# Mutations in a minibinder against pantothenate synthetase

The target was pantothenate synthetase from Campylobacter jejuni.

Target sequence: MEVITSIKEAKQTVKNWKSHNLSIGYVPTMGFLHDGHLSLVKNAKTQDKVIVSIFVNPMQFGPNEDFSSYPRDLERDIKMCQDNGVDMVFIPDAAQMYLKNFSTYVDMNTITDKLCGAKRLGHFRGVCTVLAKFFNILNPDIVYMGQKDAQQCVVVRHMVDDLNFDLKIQICPIIREEDGLAKSSRNVYLSEEERKASLAISQSIFLAEKLVQEGEKDTSKIIQAMKDILEKEKLIKIDYIELVDFNTMENIKNIADNVLGAVAAFVGKTRLIDNFLVQGLK

Starting binder sequence: NELAQRLQVFFYRFFEDLERRARAIEDPEERAEALRRIRELKRRVAIFFLDNFGVLFGYIDGEF

All structures and binding effects described here were computed, and none was measured.

## Phenylalanine in place of Ala46

Phenylalanine in place of Ala46, in the binder's second helix, left predicted binding about the same. Both residues packed against target Val188 and Tyr189, although the hydrogen bond from alanine's backbone to Tyr189 was lost. The larger side chain found no new partner, suggesting that a methyl group sufficed here. The starting design remained the current lead.

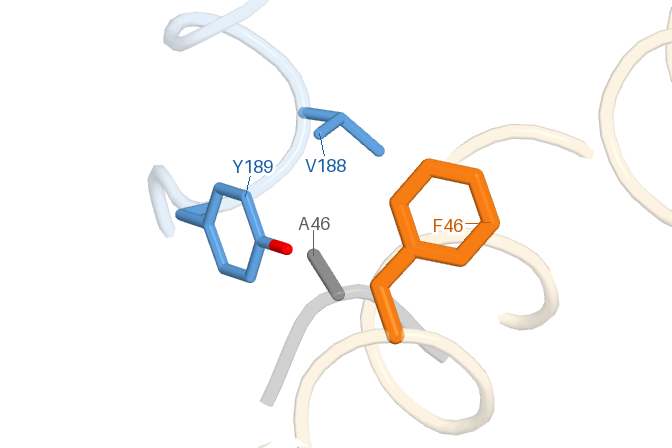
Phenylalanine in place of Ala46 beside target Val188 and Tyr189, with the old side chain gray, the new one orange and target residues blue. The close-ups each come from a single predicted structure, whose polar contacts are dashed; the discussion ignores those that don't recur across predictions.

## Phenylalanine in place of Tyr59

Predicted binding was essentially unchanged with phenylalanine in place of Tyr59, in the loop after the binder's second helix. Tyrosine had rested against target His34, Lys183 and Ser184, whereas the ring without its hydroxyl lay against Arg186. The original contacts therefore seemed replaceable. The mutation was not kept.

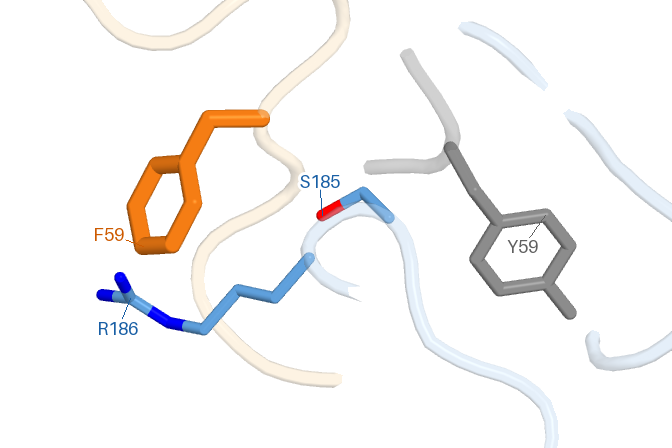
Phenylalanine in place of Tyr59 near target Ser185 and Arg186, with the old binder laid onto the new pose.

## Histidine in place of Phe57

Histidine in place of Phe57, in the same binder loop, made little difference to predicted binding. Phenylalanine had only grazed target Ser185, Val188 and Tyr189. Histidine packed against Ser185 and hydrogen-bonded through its backbone to Tyr189, but binder Gln5 and Tyr59 lost packing elsewhere, which may have offset these additions. The current lead retained phenylalanine.

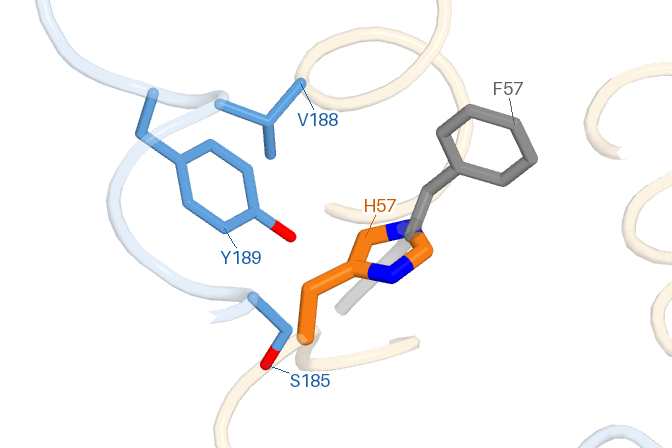
Histidine in place of Phe57 near target Ser185, Val188 and Tyr189, with the old binder superposed on the new pose.

## Isoleucine in place of Arg43

A large predicted loss followed from isoleucine in place of Arg43, in the binder's second helix. Arginine had packed against target Val188 and Tyr189 and hydrogen-bonded to the backbone of Tyr189. The variant could not be placed on the target with confidence, so its contacts were unknown. Isoleucine is shorter and has no side-chain hydrogen-bond donor, so it plausibly removed an anchor for this helix. Arginine was retained.

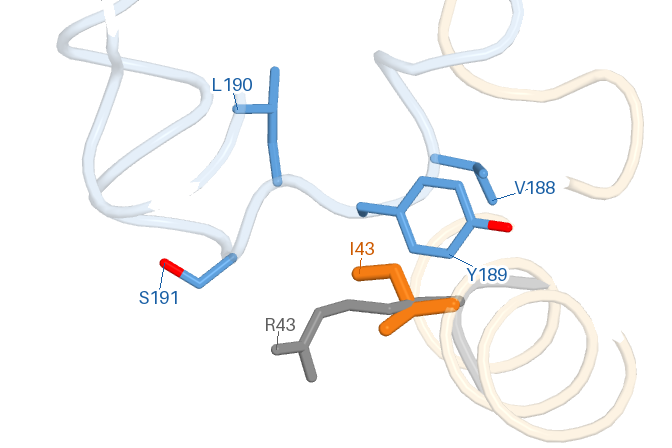
Isoleucine in place of Arg43 near target Val188, Tyr189, Leu190 and Ser191, with the variant laid onto the earlier design's pose.

## Glutamate in place of Asp61

With glutamate in place of Asp61, in the binder's loop, predicted binding held steady. Aspartate had hydrogen-bonded to target Ser184 and Ser185. The longer glutamate kept the bonds to Ser184 and the Ser185 backbone, but exchanged the one to the Ser185 side chain for a salt bridge with Lys148. Either acid appeared to suit this polar site, and aspartate stayed.

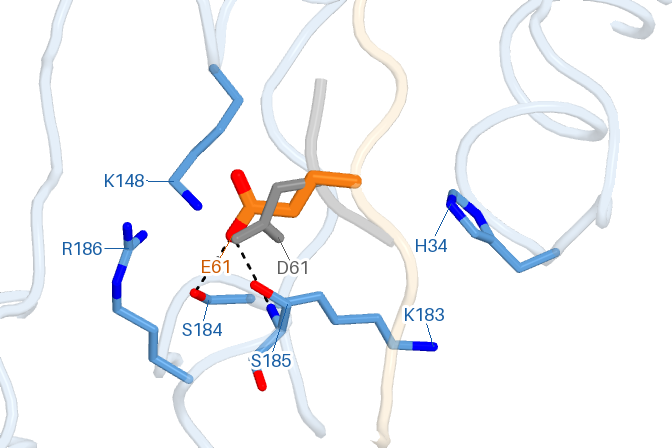
Glutamate in place of Asp61 among target residues including Lys148, Ser184 and Ser185.

## Glutamate in place of Leu56

Predicted binding was stronger with glutamate in place of Leu56, also in the binder's loop. Leucine had packed against target Tyr189, while glutamate formed a hydrogen bond with Ser185 and a salt bridge with Arg186. Binder Tyr59 also gained hydrogen bonds to target His34 and the Gly36 backbone. Pairing an acid with the nearby arginine was probably worth more than the hydrophobic contact it replaced. This variant became the current lead.

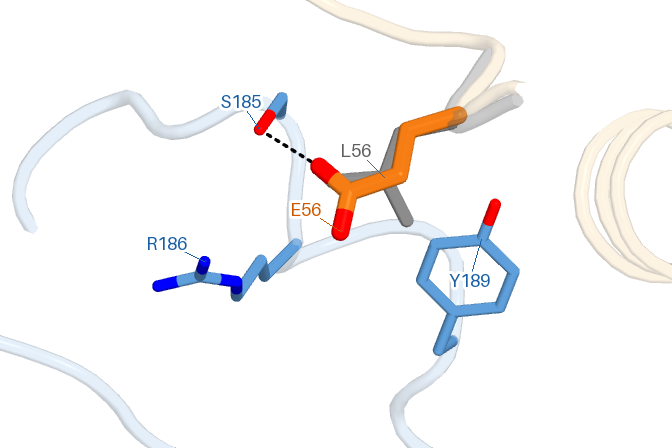
Glutamate in place of Leu56 beside target Ser185, Arg186 and Tyr189.

## Glutamate in place of Tyr59

Glutamate in place of Tyr59 brought no clear change in predicted binding relative to the current lead. The binder lost tyrosine's hydrogen bonds to target His34 and Gly36 and its packing on Lys183 and Ser184. Glutamate still touched His34 and bonded through its backbone to Ser185. As with phenylalanine, the tyrosine side chain appeared dispensable. The mutation was not carried forward.

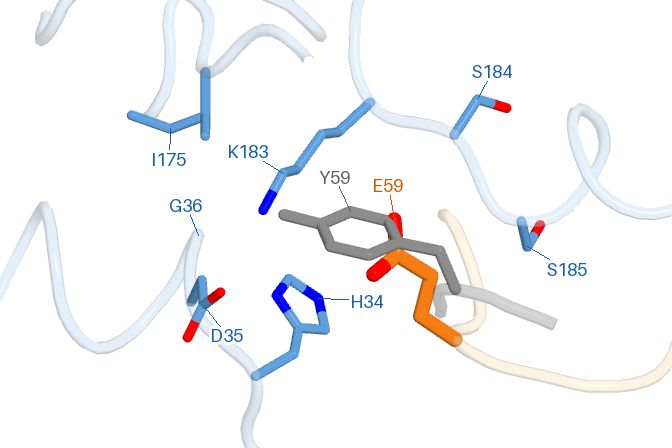
Glutamate in place of Tyr59 among target residues including His34, Gly36, Lys183, Ser184 and Ser185.

## Proline in place of Tyr59

Proline in place of Tyr59 produced a predicted gain. It gave up tyrosine's contacts with target His34, Gly36, Lys183 and Ser184, packed against Phe32 instead, and still hydrogen-bonded through its backbone to Ser185. Neighboring binder Ile60 lost its contacts with target His34 and Pro71.

Since phenylalanine and glutamate had both been neutral, removing tyrosine was unlikely to be the explanation. Proline's ring restricts the backbone and may have steadied the loop while offering a compact nonpolar surface to Phe32. It joined Glu56 in the current lead.

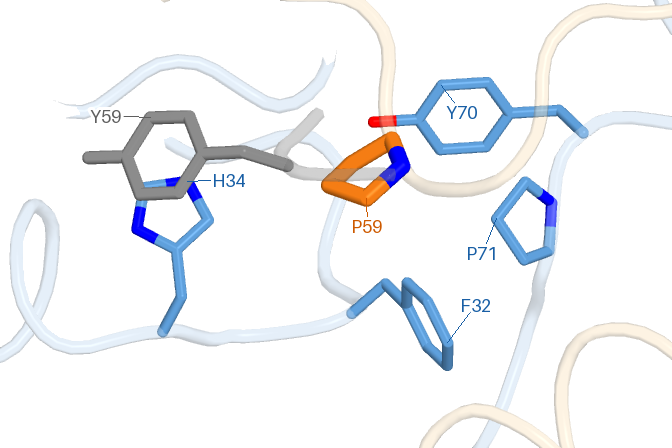
Proline in place of Tyr59 near target Phe32, His34, Tyr70 and Pro71, with the old binder laid onto the new pose.

## Lysine in place of Arg36

Lysine in place of Arg36, in the binder's second helix, was neutral for predicted binding. Each residue lay against target Glu192 without forming a salt bridge. The exchange preserved both the positive charge and a long, flexible side chain, which probably explained the tolerance. The current lead was unchanged.

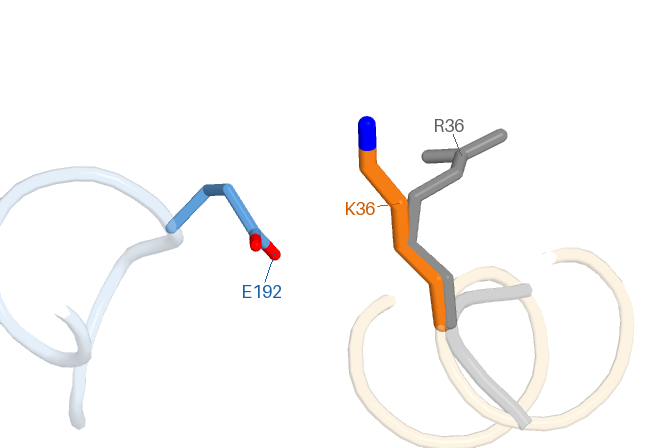
Lysine in place of Arg36 beside target Glu192.

## Valine in place of Lys42

Predicted binding stayed level with valine in place of Lys42, further along that helix. Valine packed against target Val188 as lysine had, although binder Ala46 lost its own contact with that residue. The position seemed to need only some hydrocarbon surface, with little role for the charge. Lysine remained in the current lead.

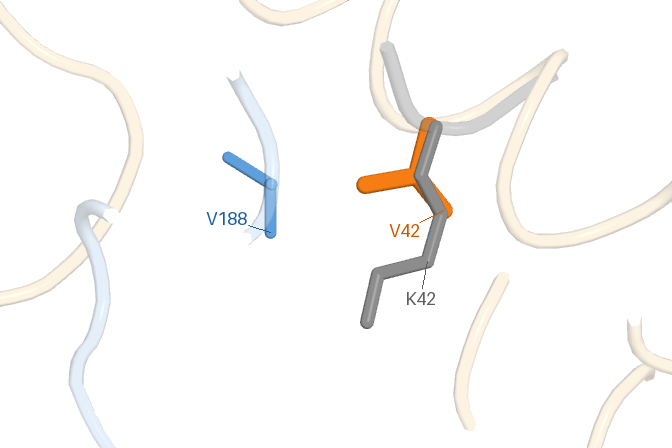
Valine in place of Lys42 beside target Val188.

## Asparagine in place of Gln8

Asparagine in place of Gln8, in the binder's first helix, made predicted binding stronger. Glutamine had hydrogen-bonded to the backbone of target Ser69 and packed against Pro71, whereas the shorter asparagine made no lasting contact with the target. Its own contacts thus did not explain the result. Adjacent binder Val9 gained packing against target Phe32 and Pro71, so the shorter side chain may have let the helix settle more favorably. The mutation was added to the current lead.

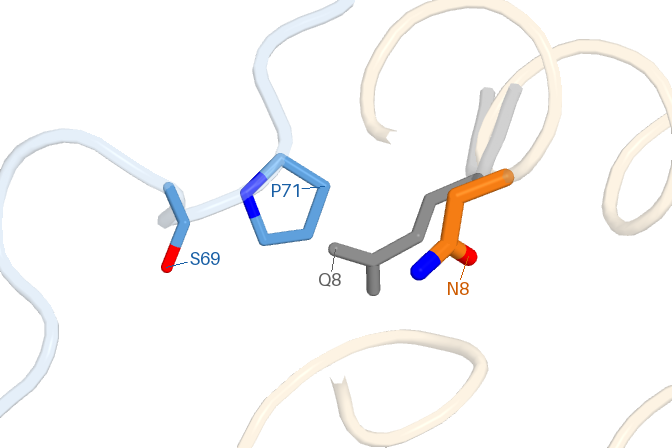
Asparagine in place of Gln8 near target Ser69 and Pro71.

## Tyrosine in place of Arg39

Neither a predicted gain nor a loss was evident with tyrosine in place of Arg39, in the binder's second helix. Arginine had made no persistent target contact in the current lead. Tyrosine packed against target Val188 and hydrogen-bonded to the backbones of Asn187 and Leu190. These additions left the neutral outcome unexplained, and the mutation was not kept.

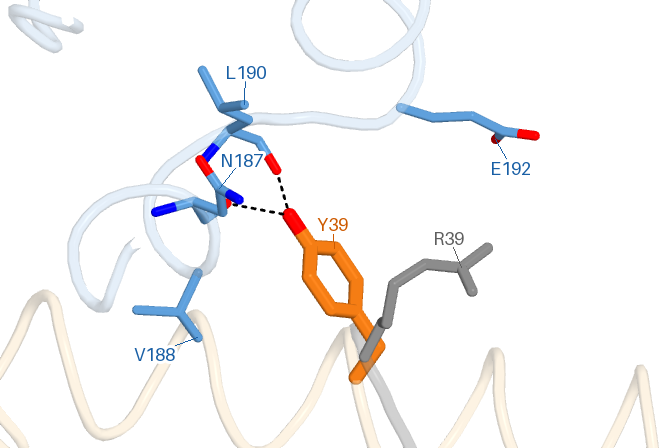
Tyrosine in place of Arg39 near target Asn187, Val188, Leu190 and Glu192.

## Proline in place of Ile60

A predicted gain came with proline in place of Ile60, next to Pro59 in the binder's loop. Isoleucine had packed against target Tyr70, and proline touched both Tyr70 and Pro71. Binder Glu56 gained packing against target Arg186, while other contacts were lost, including the salt bridge from binder Glu63 to target Arg120. Consecutive prolines may have stiffened the loop in a shape that fitted the neighboring target rings. This variant became the current lead.

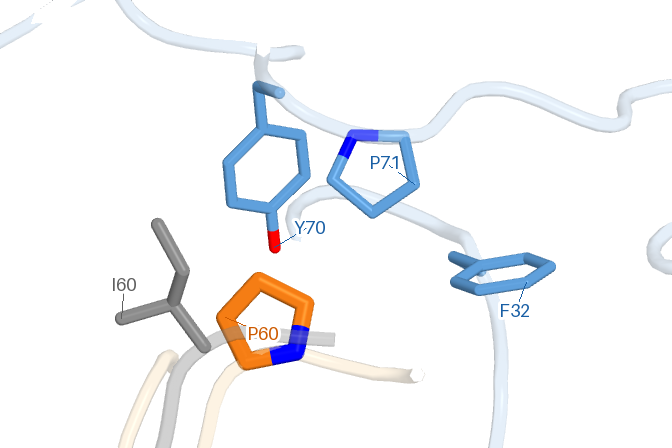
Proline in place of Ile60 near target Phe32, Tyr70 and Pro71.

## Leucine in place of Phe64

Leucine in place of Phe64, at the binder's C-terminus, left predicted binding much as it was. Phenylalanine had occupied a largely hydrophobic site formed by target Pro28, Thr29, Val127, Val130 and Leu131. Leucine kept Pro28 and Leu131, touched Gln152 and formed a backbone-to-backbone hydrogen bond with Met30. The site apparently accepted either nonpolar side chain, and phenylalanine was retained.

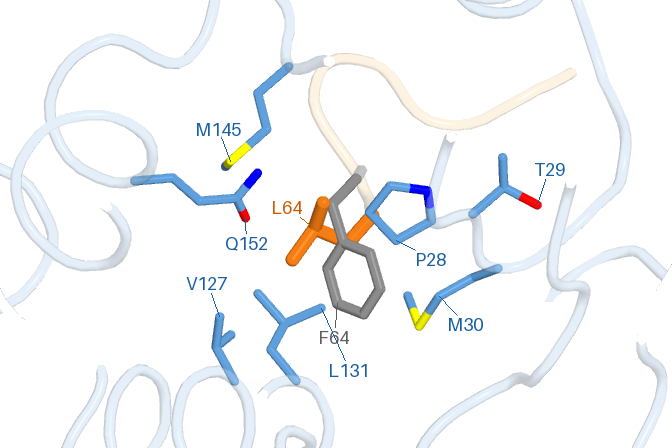
Leucine in place of Phe64 among target residues including Pro28, Met30, Val127, Leu131 and Gln152.

## The final design

The best design combined Asn8, Glu56, Pro59 and Pro60. Its predicted binding was much stronger than that of the starting design, and its interface was modelled with confidence.

Final binder sequence: NELAQRLNVFFYRFFEDLERRARAIEDPEERAEALRRIRELKRRVAIFFLDNFGVEFGPPDGEF

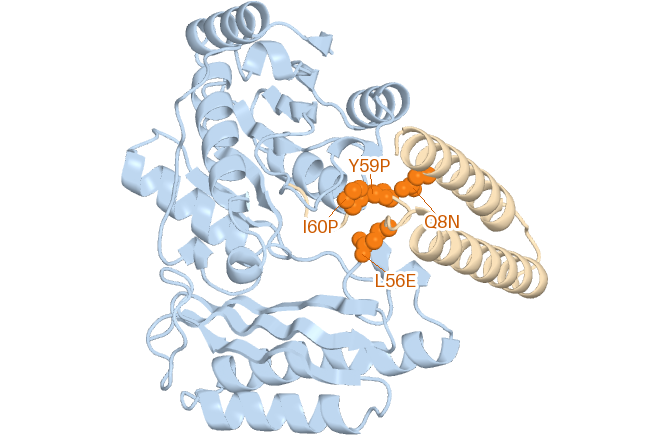
The whole final complex, with the target pale blue, the binder pale orange and side chains that differ from the start as orange spheres.

## What the target wants from a binder

In the binder's loop, the predictions favored an acid at position 56, facing target Arg186, and prolines at 59 and 60, against target Phe32, His34, Tyr70 and Pro71. Position 61 accepted either acid near target Lys148 and Ser184, and position 64 accepted phenylalanine or leucine near target Pro28 and Leu131.

In the second helix, the predictions favored keeping Arg43, with its hydrogen bond to the backbone of target Tyr189. Binder positions 42 and 46 supplied packing around target Val188 and Tyr189 and tolerated changes in size. In the first helix, asparagine was preferred to glutamine at position 8. Binder Val9 and Tyr12 covered target Phe32, while binder Arg13 and Glu16 paired with target Asp73 and Arg76, respectively, although these positions were never varied.

The clearest thing to avoid was isoleucine, and by inference other short nonpolar residues, at position 43. Aromatic substitutions at 39 and 46 offered no predicted benefit. Overall, the predictions favored matched charges and a compact, probably stiffer loop over added bulk.